The target is a bacterial four-helix bundle protein.

Target sequence: MGDQLLRSATSIGANIIEAQAASSRKDFRNFLNHALKSANETKFWLGLLRDSGKKTGEEINPLMKEAKELANILASSILTLKGKV

Its binding site lies along the helices, where a largely hydrophobic surface of leucine, isoleucine and small residues is bordered by glutamates and a lysine. The binder is an antibody Fv that meets this surface with its three heavy-chain loops, CDR-H1, CDR-H2 and CDR-H3.

Starting design: VH: QVQLVESGGGVVHPGRSLRLSCAASGFLFILYAMHWVRQAPGKGLEWVAVIPLFGSNKYYGDSVKGRFTISRDNSKNTLYLQMHSLRAEDTAVYYCAKDLLPLTAMFPGETEYNNVVWGQGTLVTVSS VL: QSVLTQPPSVSEAPRQRVTISCSGSSSYFDSYYINWYQQLPGKAPKLLIYYNNRRPSGVSDRFSGSKSGTSASLAISGLQSEDEADYYCAATDRSTGAWVFGTGTKVTVL

Folding the sequences together gives this model.
């Protein structure tokens, strides 16, 4: 579980960096989609760590809040790129 | 809550080595570039080093280049500064700092994570 | 080794406005983002302004930043005794993430 959490959080960072370097609007959006998927996966592993009793709510809840906020920002940005909403 | 706690400071003789640690909590550590900044007694802030998200392409201030090494362990949420060949002019309070999220410029939102957060510092004294 | 120049000190009466300048000596200044930090006596620095003119959550709108050419500016309106501190500008190199600090400005409330 800890290794999966580290990998999913790392993937968020990797895709954000790739999006910053993107040469087209389509590639930029694709990297944001991958970052969003990884943010949702990070929420999943944080939930498992808390619900399994391996980590406390005090340790997990701030990280969960951050992952949810990142996912919301990414989702909103992807919608904007698809159209004028 | 974002928290950074530095440790490893102390009194050492010139020419010796120290390793500083910065324990991070309350944020997804892997997502952020991390910095060391120092402040000599009664002086201004001096940037020391930065390490990016994945630990490649580290950069150093001219006064420490070749003597200090910044590193991070993302599995332990810990930042390090390895200091060698210490000199009297390295005497300072050493702060670690969490940088802004990389996309903040493109997506300015109000979150507590759109912030540069500093630890409280650890004192290094280099004297005979 | 680059450094940003700030006045050593500024003073003003309560409820007035004070402005702190920050200037670079390089044409690269346009490619940098400017942050401003407040440091209360004996405390760690605190971010007031990032990316030239943006405020993080929890920072009063009495603080504002601007950048033009090779100069940046922090303004503090409605000056209060709690604003007595040292203030630093810092440039961020977009390509490396390196920081360059200003020389610092002490603000005194008369």
């Amino acid at each position: 579980m800890g290794d999966q959490l580290l990998r999913s959080a790392t993937s968020i960072g990797a895709n954000i960096i790739e999006a910053q370097a993107a040469s087209s609007r389509k590639d930029f959006r694709n990297f944001l989609n991958h970052a969003l998927k990884s943010a949702n996966e990070t929420k999943f592993w944080l939930g498992l760590l808390r619900d399994s009793g391996k980590k406390t709510g005090e340790e997990i809840n701030p990280l969960m809040k951050e992952a949810k906020e990142l996912a919301n920002i990414l989702a909103s940005s992807i919608l904007t790129l698809k159209g004028k909403v | 809550q974002v928290q950074l706690v530095e440790s490893g400071g102390g009194v050492v003789h010139p020419g010796r080595s120290l390793r500083l640690s910065c324990a991070a909590s309350g944020f997804l550590f892997i997502l952020y570039a991390m910095h060391w900044v120092r402040q000599a007694p009664g002086k201004g802030l001096e940037w020391v080093a930065v390490i990016p998200l994945f630990g490649s392409n580290k950069y150093y201030g001219d006064s420490v280049k070749g003597r200090f090494t910044i590193s991070r362990d993302n599995s332990k949420n810990t930042l390090y500064l390895q200091m060698h060949s210490l000199r009297a002019e390295d005497t300072a309070v050493y702060y670690c700092a969490k940088d802004l999220l990389p996309l903040t410029a493109m997506f300015p939102g109000e979150t507590e994570y759109n912030n540069v957060v500093w630890g409280q510092g650890t004192l290094v004294t280099v004297s005979s | 080794q680059s450094v940003l120049t700030q006045p050593p000190s500024v003073s003003e009466a309560p409820r007035q406005r004070v402005t702190i300048s920050c200037s670079g000596s390089s044409s690269y200044f346009d490619s940098y983002y400017i942050n401003w930090y407040q440091q209360l006596p004996g405390k760690a620095p605190k971010l007031l302004i990032y990316y030239n003119n943006r405020r993080p959550s929890g920072v009063s709108d009495r603080f504002s930043g601007s950048k033009s050419g090779t100069s940046a500016s922090l303004a503090i309106s409605g000056l209060q005794s709690e604003d007595e501190a040292d203030y630093y500008c810092a440039a961020t190199d977009r390509s490396t993430g390196a920081w360059v600090f200003g020389t610092g400005t002490k603000v005194t409330v008369l």

Residues are numbered sequentially along each chain, not by an antibody scheme. All structures and binding effects here come from computer predictions of the complex, and none is measured. Each variant is compared with its parent, the best design up to that point.

## Variant 1: I30F

Heavy-chain I30, in CDR-H1, rests against target A9 and T10. When it becomes phenylalanine, computed binding goes down, and the starting design remains the parent. The variant cannot be placed reliably, so its contacts are unknown. A rigid ring may fit this close approach to the helix less well than a compact, branched side chain.

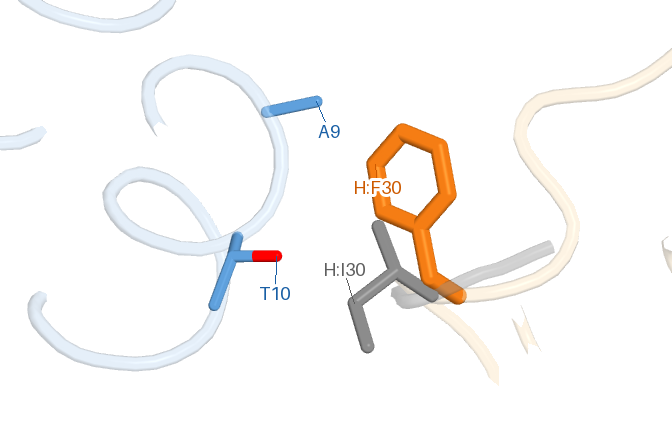
Heavy-chain I30F beside target A9 and T10, with the old side chain in gray, the new one in orange and target residues in blue. Here and below, any dashes link polar atoms that lie close in one sampled model; the text follows the consensus of the predictions, so the two can differ.

## Variant 2: L31K

The neighboring heavy-chain residue, L31, lies against target I12. Replacing it with lysine sends computed binding sharply down. No dependable structure emerges, but a likely cost is that a charged group must shed water to occupy a spot suited to a hydrocarbon.

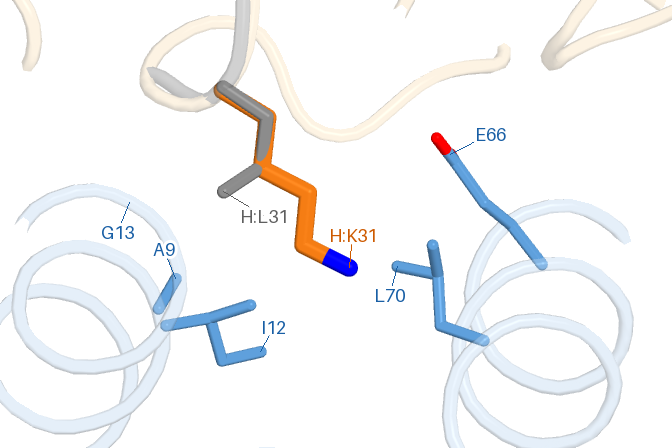
Heavy-chain L31K, overlaid on the parent's pose, with target A9, I12, G13, E66 and L70.

## Variant 3: G26A+F27N+F54Y

Three heavy-chain residues change together. In CDR-H1, G26 grazes target P62 and L63, and F27 grazes target L63 and E66. In CDR-H2, F54 covers target T10, G13, A14 and I17.

Computed binding goes down, and the binding geometry is uncertain. The first two mutations could alter the loop's shape, while the third adds a hydroxyl near a mostly nonpolar surface. Their effects cannot be separated.

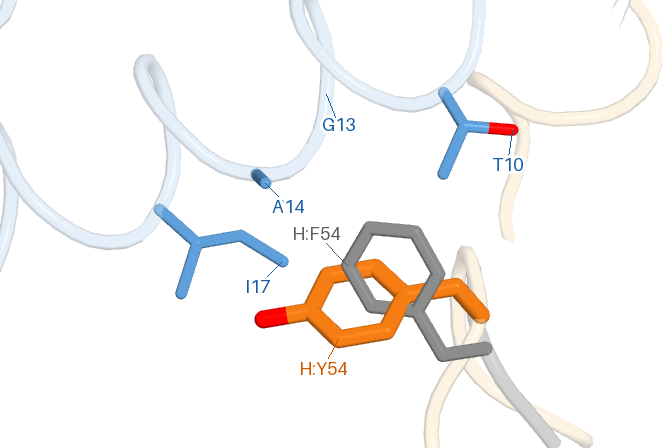
Heavy-chain F54Y with target T10, G13, A14 and I17.

## Variant 4: F27R

Here heavy-chain F27 alone changes, to arginine. Its ring makes only glancing contact with target L63 and E66. Computed binding goes down, with no trustworthy placement of the variant. Such light contacts do not explain the loss. An aromatic residue at this position often supports CDR-H1 from within, so the effect may be indirect.

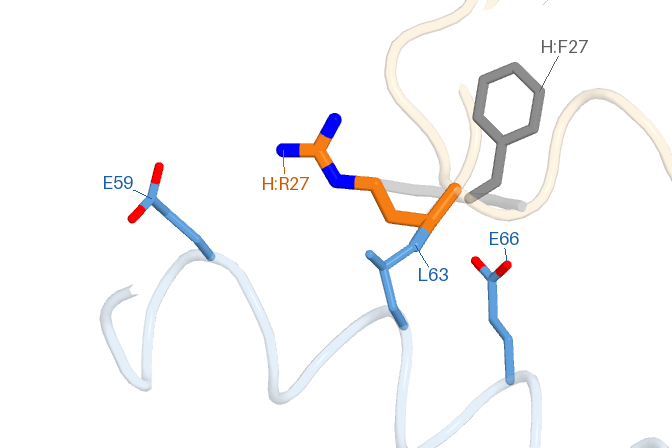
Heavy-chain F27R with target E59, L63 and E66.

## Variant 5: Y113K

Heavy-chain Y113, in CDR-H3, lies against target E66 and forms a hydrogen bond to the backbone of target P62. With lysine in its place, computed binding goes down. The new contacts are unresolved, but a positive charge near the target's glutamates appears to be a poor substitute for the broad packing surface of a ring.

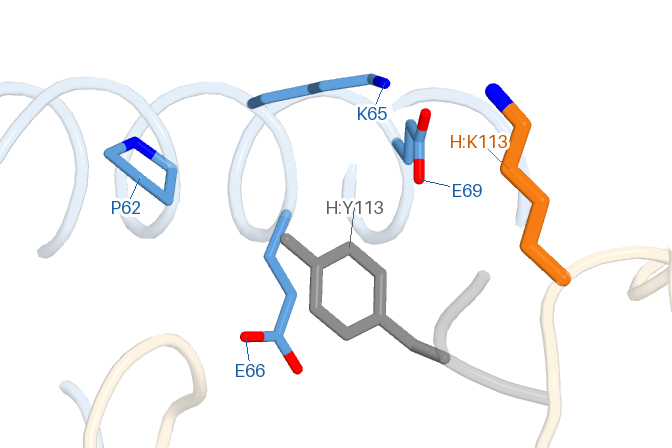
Heavy-chain Y113K, overlaid on the parent's pose, with target P62, K65, E66 and E69.

## Variant 6: P102A+F107L+Y113D

All three mutations fall in heavy-chain CDR-H3. P102 brushes target I16 and Q20, F107 sits against target I73 and S77, and Y113 meets target P62 and E66.

The combination brings computed binding down and leaves the complex poorly defined. Aspartate at 113 removes the ring and could repel target E66, while losing proline may loosen the loop. Neither explanation is tested on its own.

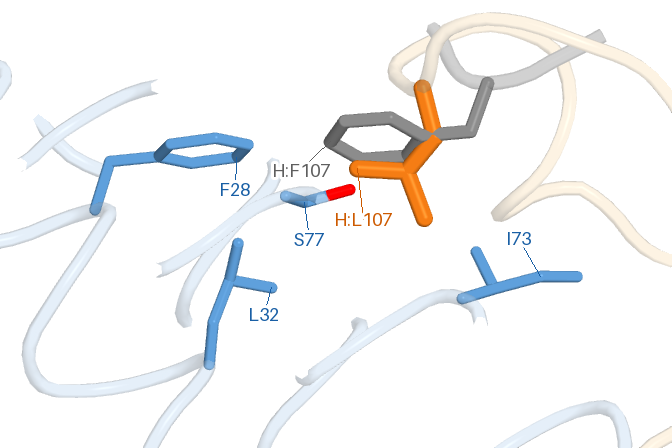
Heavy-chain F107L with target F28, L32, I73 and S77.

## Variant 7: G26W+F107M+Y113D

Heavy-chain Y113D, beside target P62 and E66, now has different heavy-chain partners. Tryptophan replaces G26, which skims target P62 and L63, and methionine replaces F107, which contacts target I73 and S77.

Computed binding again goes down, without a reliable structure. The shared aspartate is a reasonable suspect, although putting the largest side chain in place of glycine could also strain CDR-H1.

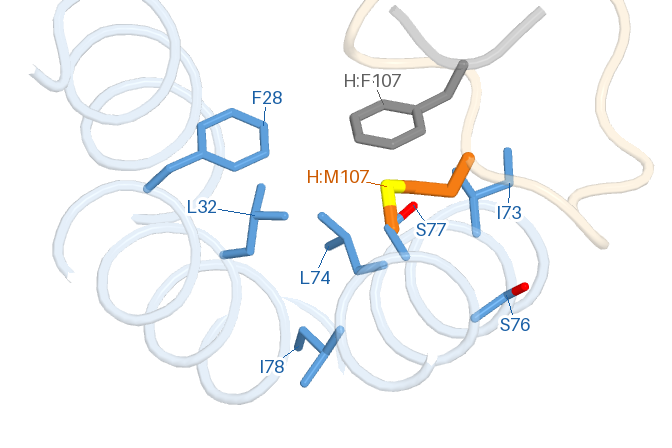
Heavy-chain F107M, overlaid on the parent's pose, with target residues including F28, L32, I73 and S77.

## Variant 8: F107I

Isoleucine replaces the heavy-chain F107 ring that lies against target I73 and S77. Computed binding is essentially unchanged, and the parent keeps phenylalanine. The isoleucine still reaches target I73 but gives up S77. This suggests that hydrophobic contact with I73 is enough here and that aromaticity is optional.

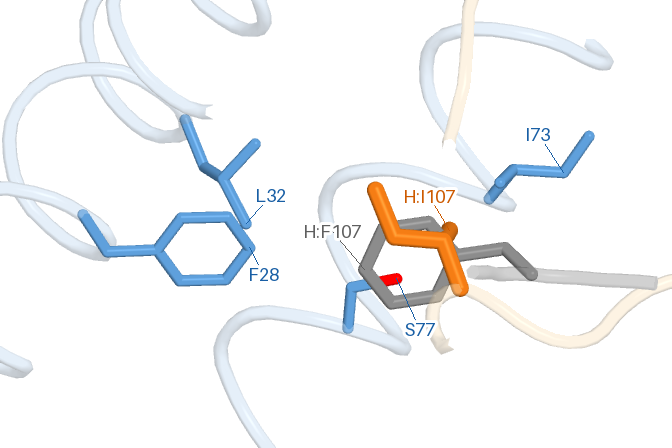
Heavy-chain F107I with target F28, L32, I73 and S77.

## Variant 9: L101S

Heavy-chain L101, in CDR-H3, touches target L70, and the mutation exchanges it for a small, polar serine. Computed binding goes up, making this variant the new parent.

The serine has no consistent contact with the target, so its own interactions do not explain the gain. Removing bulk may let the loop settle differently. In keeping with that idea, heavy-chain L103, which met target I16 and Q20 in the starting design, now meets I16, I73 and L74.

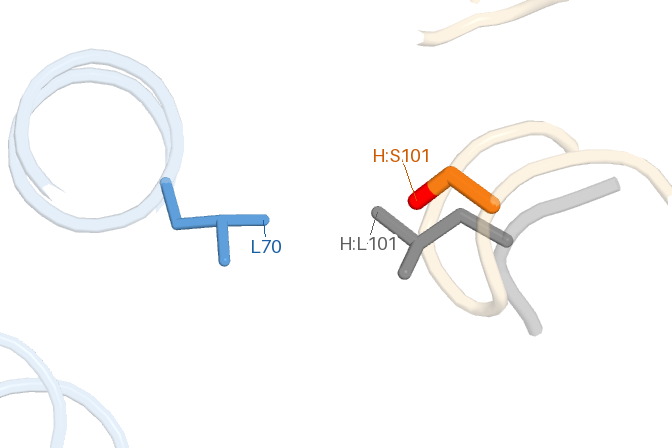
Heavy-chain L101S with target L70.

## Variant 10: G26Y+L28A+T111S

These heavy-chain mutations are made on the parent carrying L101S. G26 lightly touches target P62 and L63, and T111 contacts target E69. L28 nestles against target L63 and E66, and its backbone forms a hydrogen bond to E66.

Computed binding goes down steeply, and the new contacts cannot be assigned. Alanine could keep a backbone hydrogen bond but lacks the reach of leucine. Lost packing at 28 is therefore plausible, though either accompanying mutation may contribute.

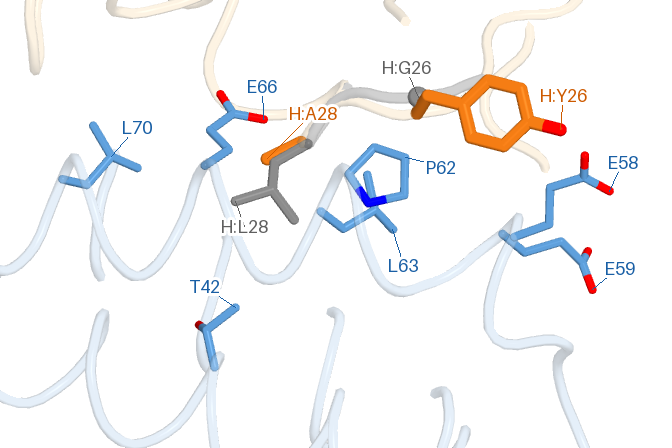
Heavy-chain L28A and G26Y, overlaid on the parent's pose, with target residues including T42, P62, L63 and E66.

## Variant 11: Y32F

Heavy-chain Y32, in CDR-H1, both touches target E66 and forms a hydrogen bond with it. Phenylalanine keeps the ring and removes only the hydroxyl. Computed binding goes down by a wide margin. Although the variant's geometry is uncertain, so small a chemical change points to the hydrogen bond as an important anchor, probably because the glutamate needs a polar partner once the antibody covers it.

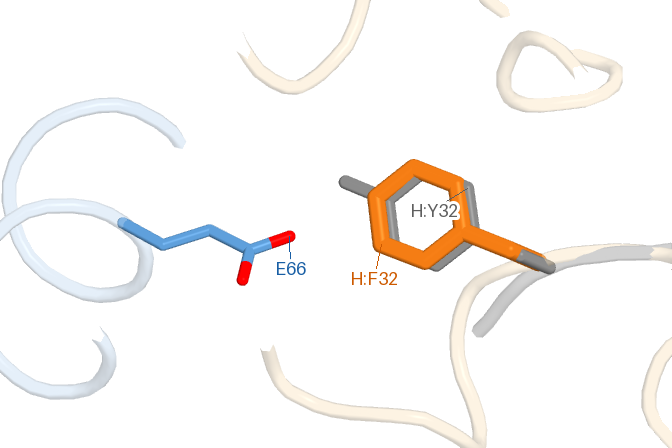
Heavy-chain Y32F, overlaid on the parent's pose, with target E66.

## Variant 12: G26P+L31P+F54L

Prolines replace heavy-chain G26, at the edge of target P62 and L63, and heavy-chain L31, which contacts target I12. Leucine replaces heavy-chain F54, which in this parent covers target T10, G13 and A14.

Computed binding goes far down, and no clear arrangement is predicted. Proline restricts the backbone and lacks an amide hydrogen, so two of them could distort CDR-H1. The share due to F54L is unknown.

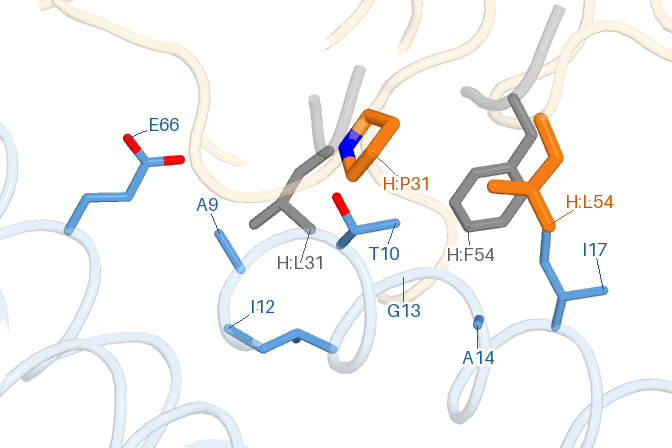
Heavy-chain L31P and F54L with target residues including T10, I12, G13 and A14.

## Variant 13: L103Q+F107G+Y113V

This variant alters three contact residues in heavy-chain CDR-H3. L103 sits among target I16, I73 and L74, and F107 meets target I73 and S77. Y113 lies along target E66 and E69 while bonding to the backbone of P62.

Together the mutations drive computed binding down heavily, leaving no credible model of the contacts. Glutamine brings a polar amide to a hydrophobic patch, glycine removes a side chain, and valine shortens another. The loss probably reflects reduced packing, but it cannot be divided among the three.

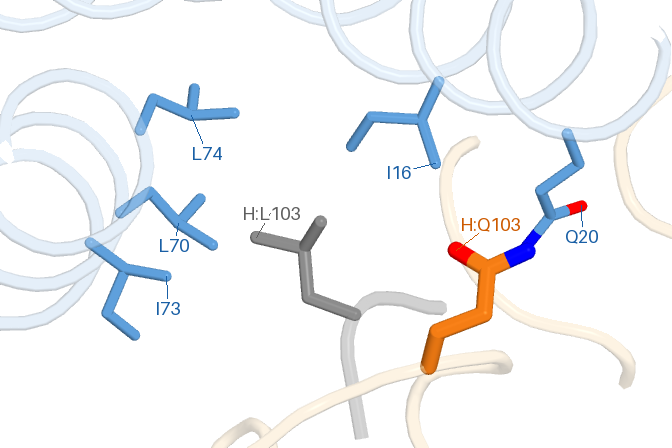
Heavy-chain L103Q, overlaid on the parent's pose, with target I16, Q20, L70, I73 and L74.

## Variant 14: I30E

Heavy-chain I30, still against target A9 and T10, now becomes glutamate. Computed binding goes down sharply, and the variant's position is unresolved. Neither target residue offers a positive charge to offset a partly buried carboxylate. Taken with I30F, this suggests a preference for a nonpolar side chain of moderate size.

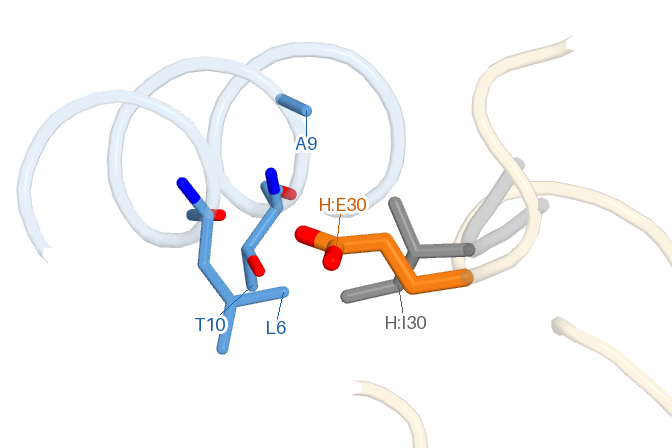
Heavy-chain I30E, overlaid on the parent's pose, with target L6, A9 and T10.

## Variant 15: F54D+M106L+D30G

Heavy-chain F54, over target T10, G13 and A14, becomes aspartate. Heavy-chain M106, a CDR-H3 residue against target Q20 and F28, becomes leucine. Light-chain D30, in CDR-L1, has no lasting target contact and becomes glycine.

Computed binding goes up greatly, and all three mutations pass into the new parent. Heavy-chain L106 retains the contacts with target Q20 and F28, while neither heavy-chain D54 nor light-chain G30 steadily touches the target. Elsewhere in the heavy chain, L28 gains contact with target A67, T111 leaves target E69, and Y113 loses its hydrogen bond to target P62.

These contacts do not readily account for so large a gain. Leucine is less flexible than methionine and may fill the same space at lower cost, or removing the ring at 54 may let the antibody reseat. No single mutation can be credited.

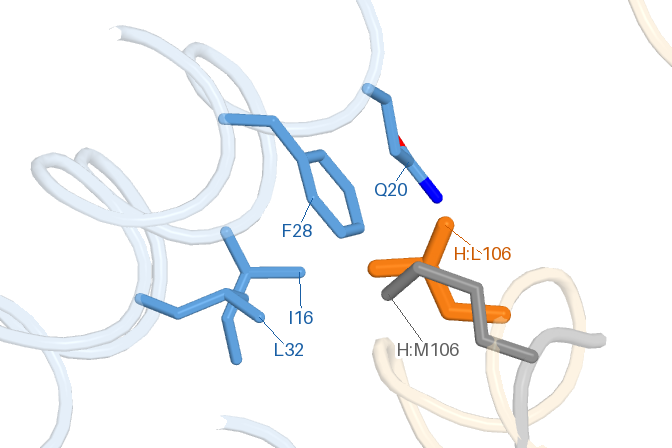
Heavy-chain M106L with target I16, Q20, F28 and L32.

## Variant 16: E112N

Heavy-chain E112, in CDR-H3, forms a salt bridge with target K65 but also lies near the negative charge of target E69. With neutral asparagine here, computed binding holds about level, and the parent retains glutamate. The asparagine only brushes those two residues. An attraction and a repulsion disappear together and may roughly cancel.

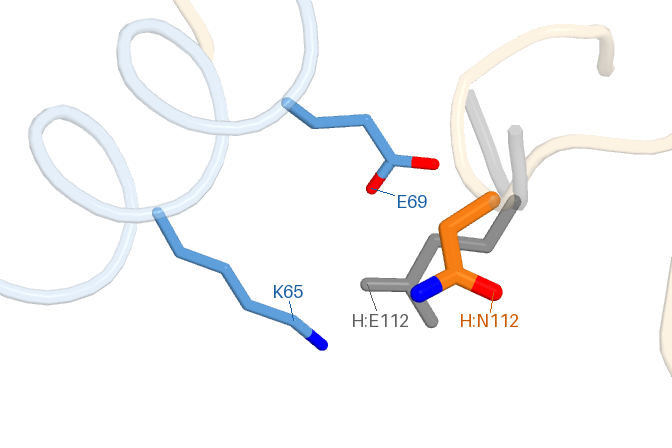
Heavy-chain E112N with target K65 and E69.

## The resulting design

The best design is variant 15, which carries heavy-chain F54D+L101S+M106L and light-chain D30G. Its computed binding is far above that of the starting design, and its interface is predicted with confidence.

Final design: VH: QVQLVESGGGVVHPGRSLRLSCAASGFLFILYAMHWVRQAPGKGLEWVAVIPLDGSNKYYGDSVKGRFTISRDNSKNTLYLQMHSLRAEDTAVYYCAKDLSPLTALFPGETEYNNVVWGQGTLVTVSS VL: QSVLTQPPSVSEAPRQRVTISCSGSSSYFGSYYINWYQQLPGKAPKLLIYYNNRRPSGVSDRFSGSKSGTSASLAISGLQSEDEADYYCAATDRSTGAWVFGTGTKVTVL

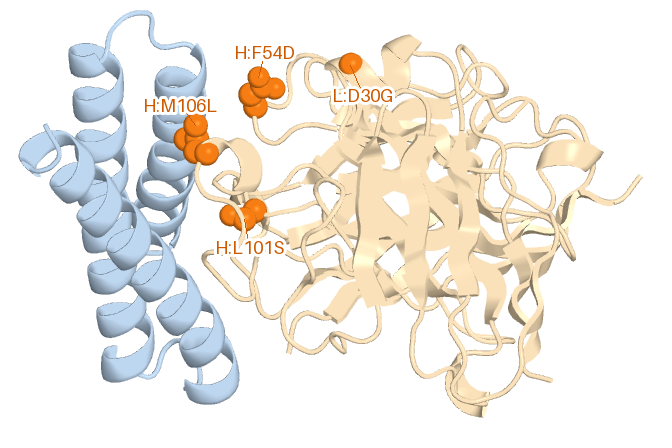
The whole final complex, with the target in pale blue, the binder in pale orange and side chains that differ from the start as orange spheres.

## What the target asks of a binder

The predictions favor hydrophobic packing along the helices, anchored by hydrogen bonds to target E66. In heavy-chain CDR-H1, the Y32 hydroxyl and the L28 backbone supply those bonds. Medium-sized aliphatic side chains supply the packing: L28 against target T42, L63, E66 and A67, I30 against target L6, A9 and T10, and L31 against target I12. Heavy-chain L53 extends this surface to target G13 and I17, although no variant tests it.

In heavy-chain CDR-H3, the favored design places L103 among target I16, L70, I73 and L74, and L106 against target Q20 and F28. Either phenylalanine or isoleucine serves at 107, next to target I73. Tyrosine is preferred at 113, along target E66 and E69, even without its hydrogen bond to P62.

More hydrophobic contact is not always favored. Serine outranks leucine at heavy-chain 101, and the best design does without a ring at heavy-chain 54. The heavy-chain changes that the predictions most clearly discourage are removing the hydroxyl at 32, introducing charge at 30 or 31, putting a ring at 30, and trading the aromatic residue at 27 or 113 for a basic one.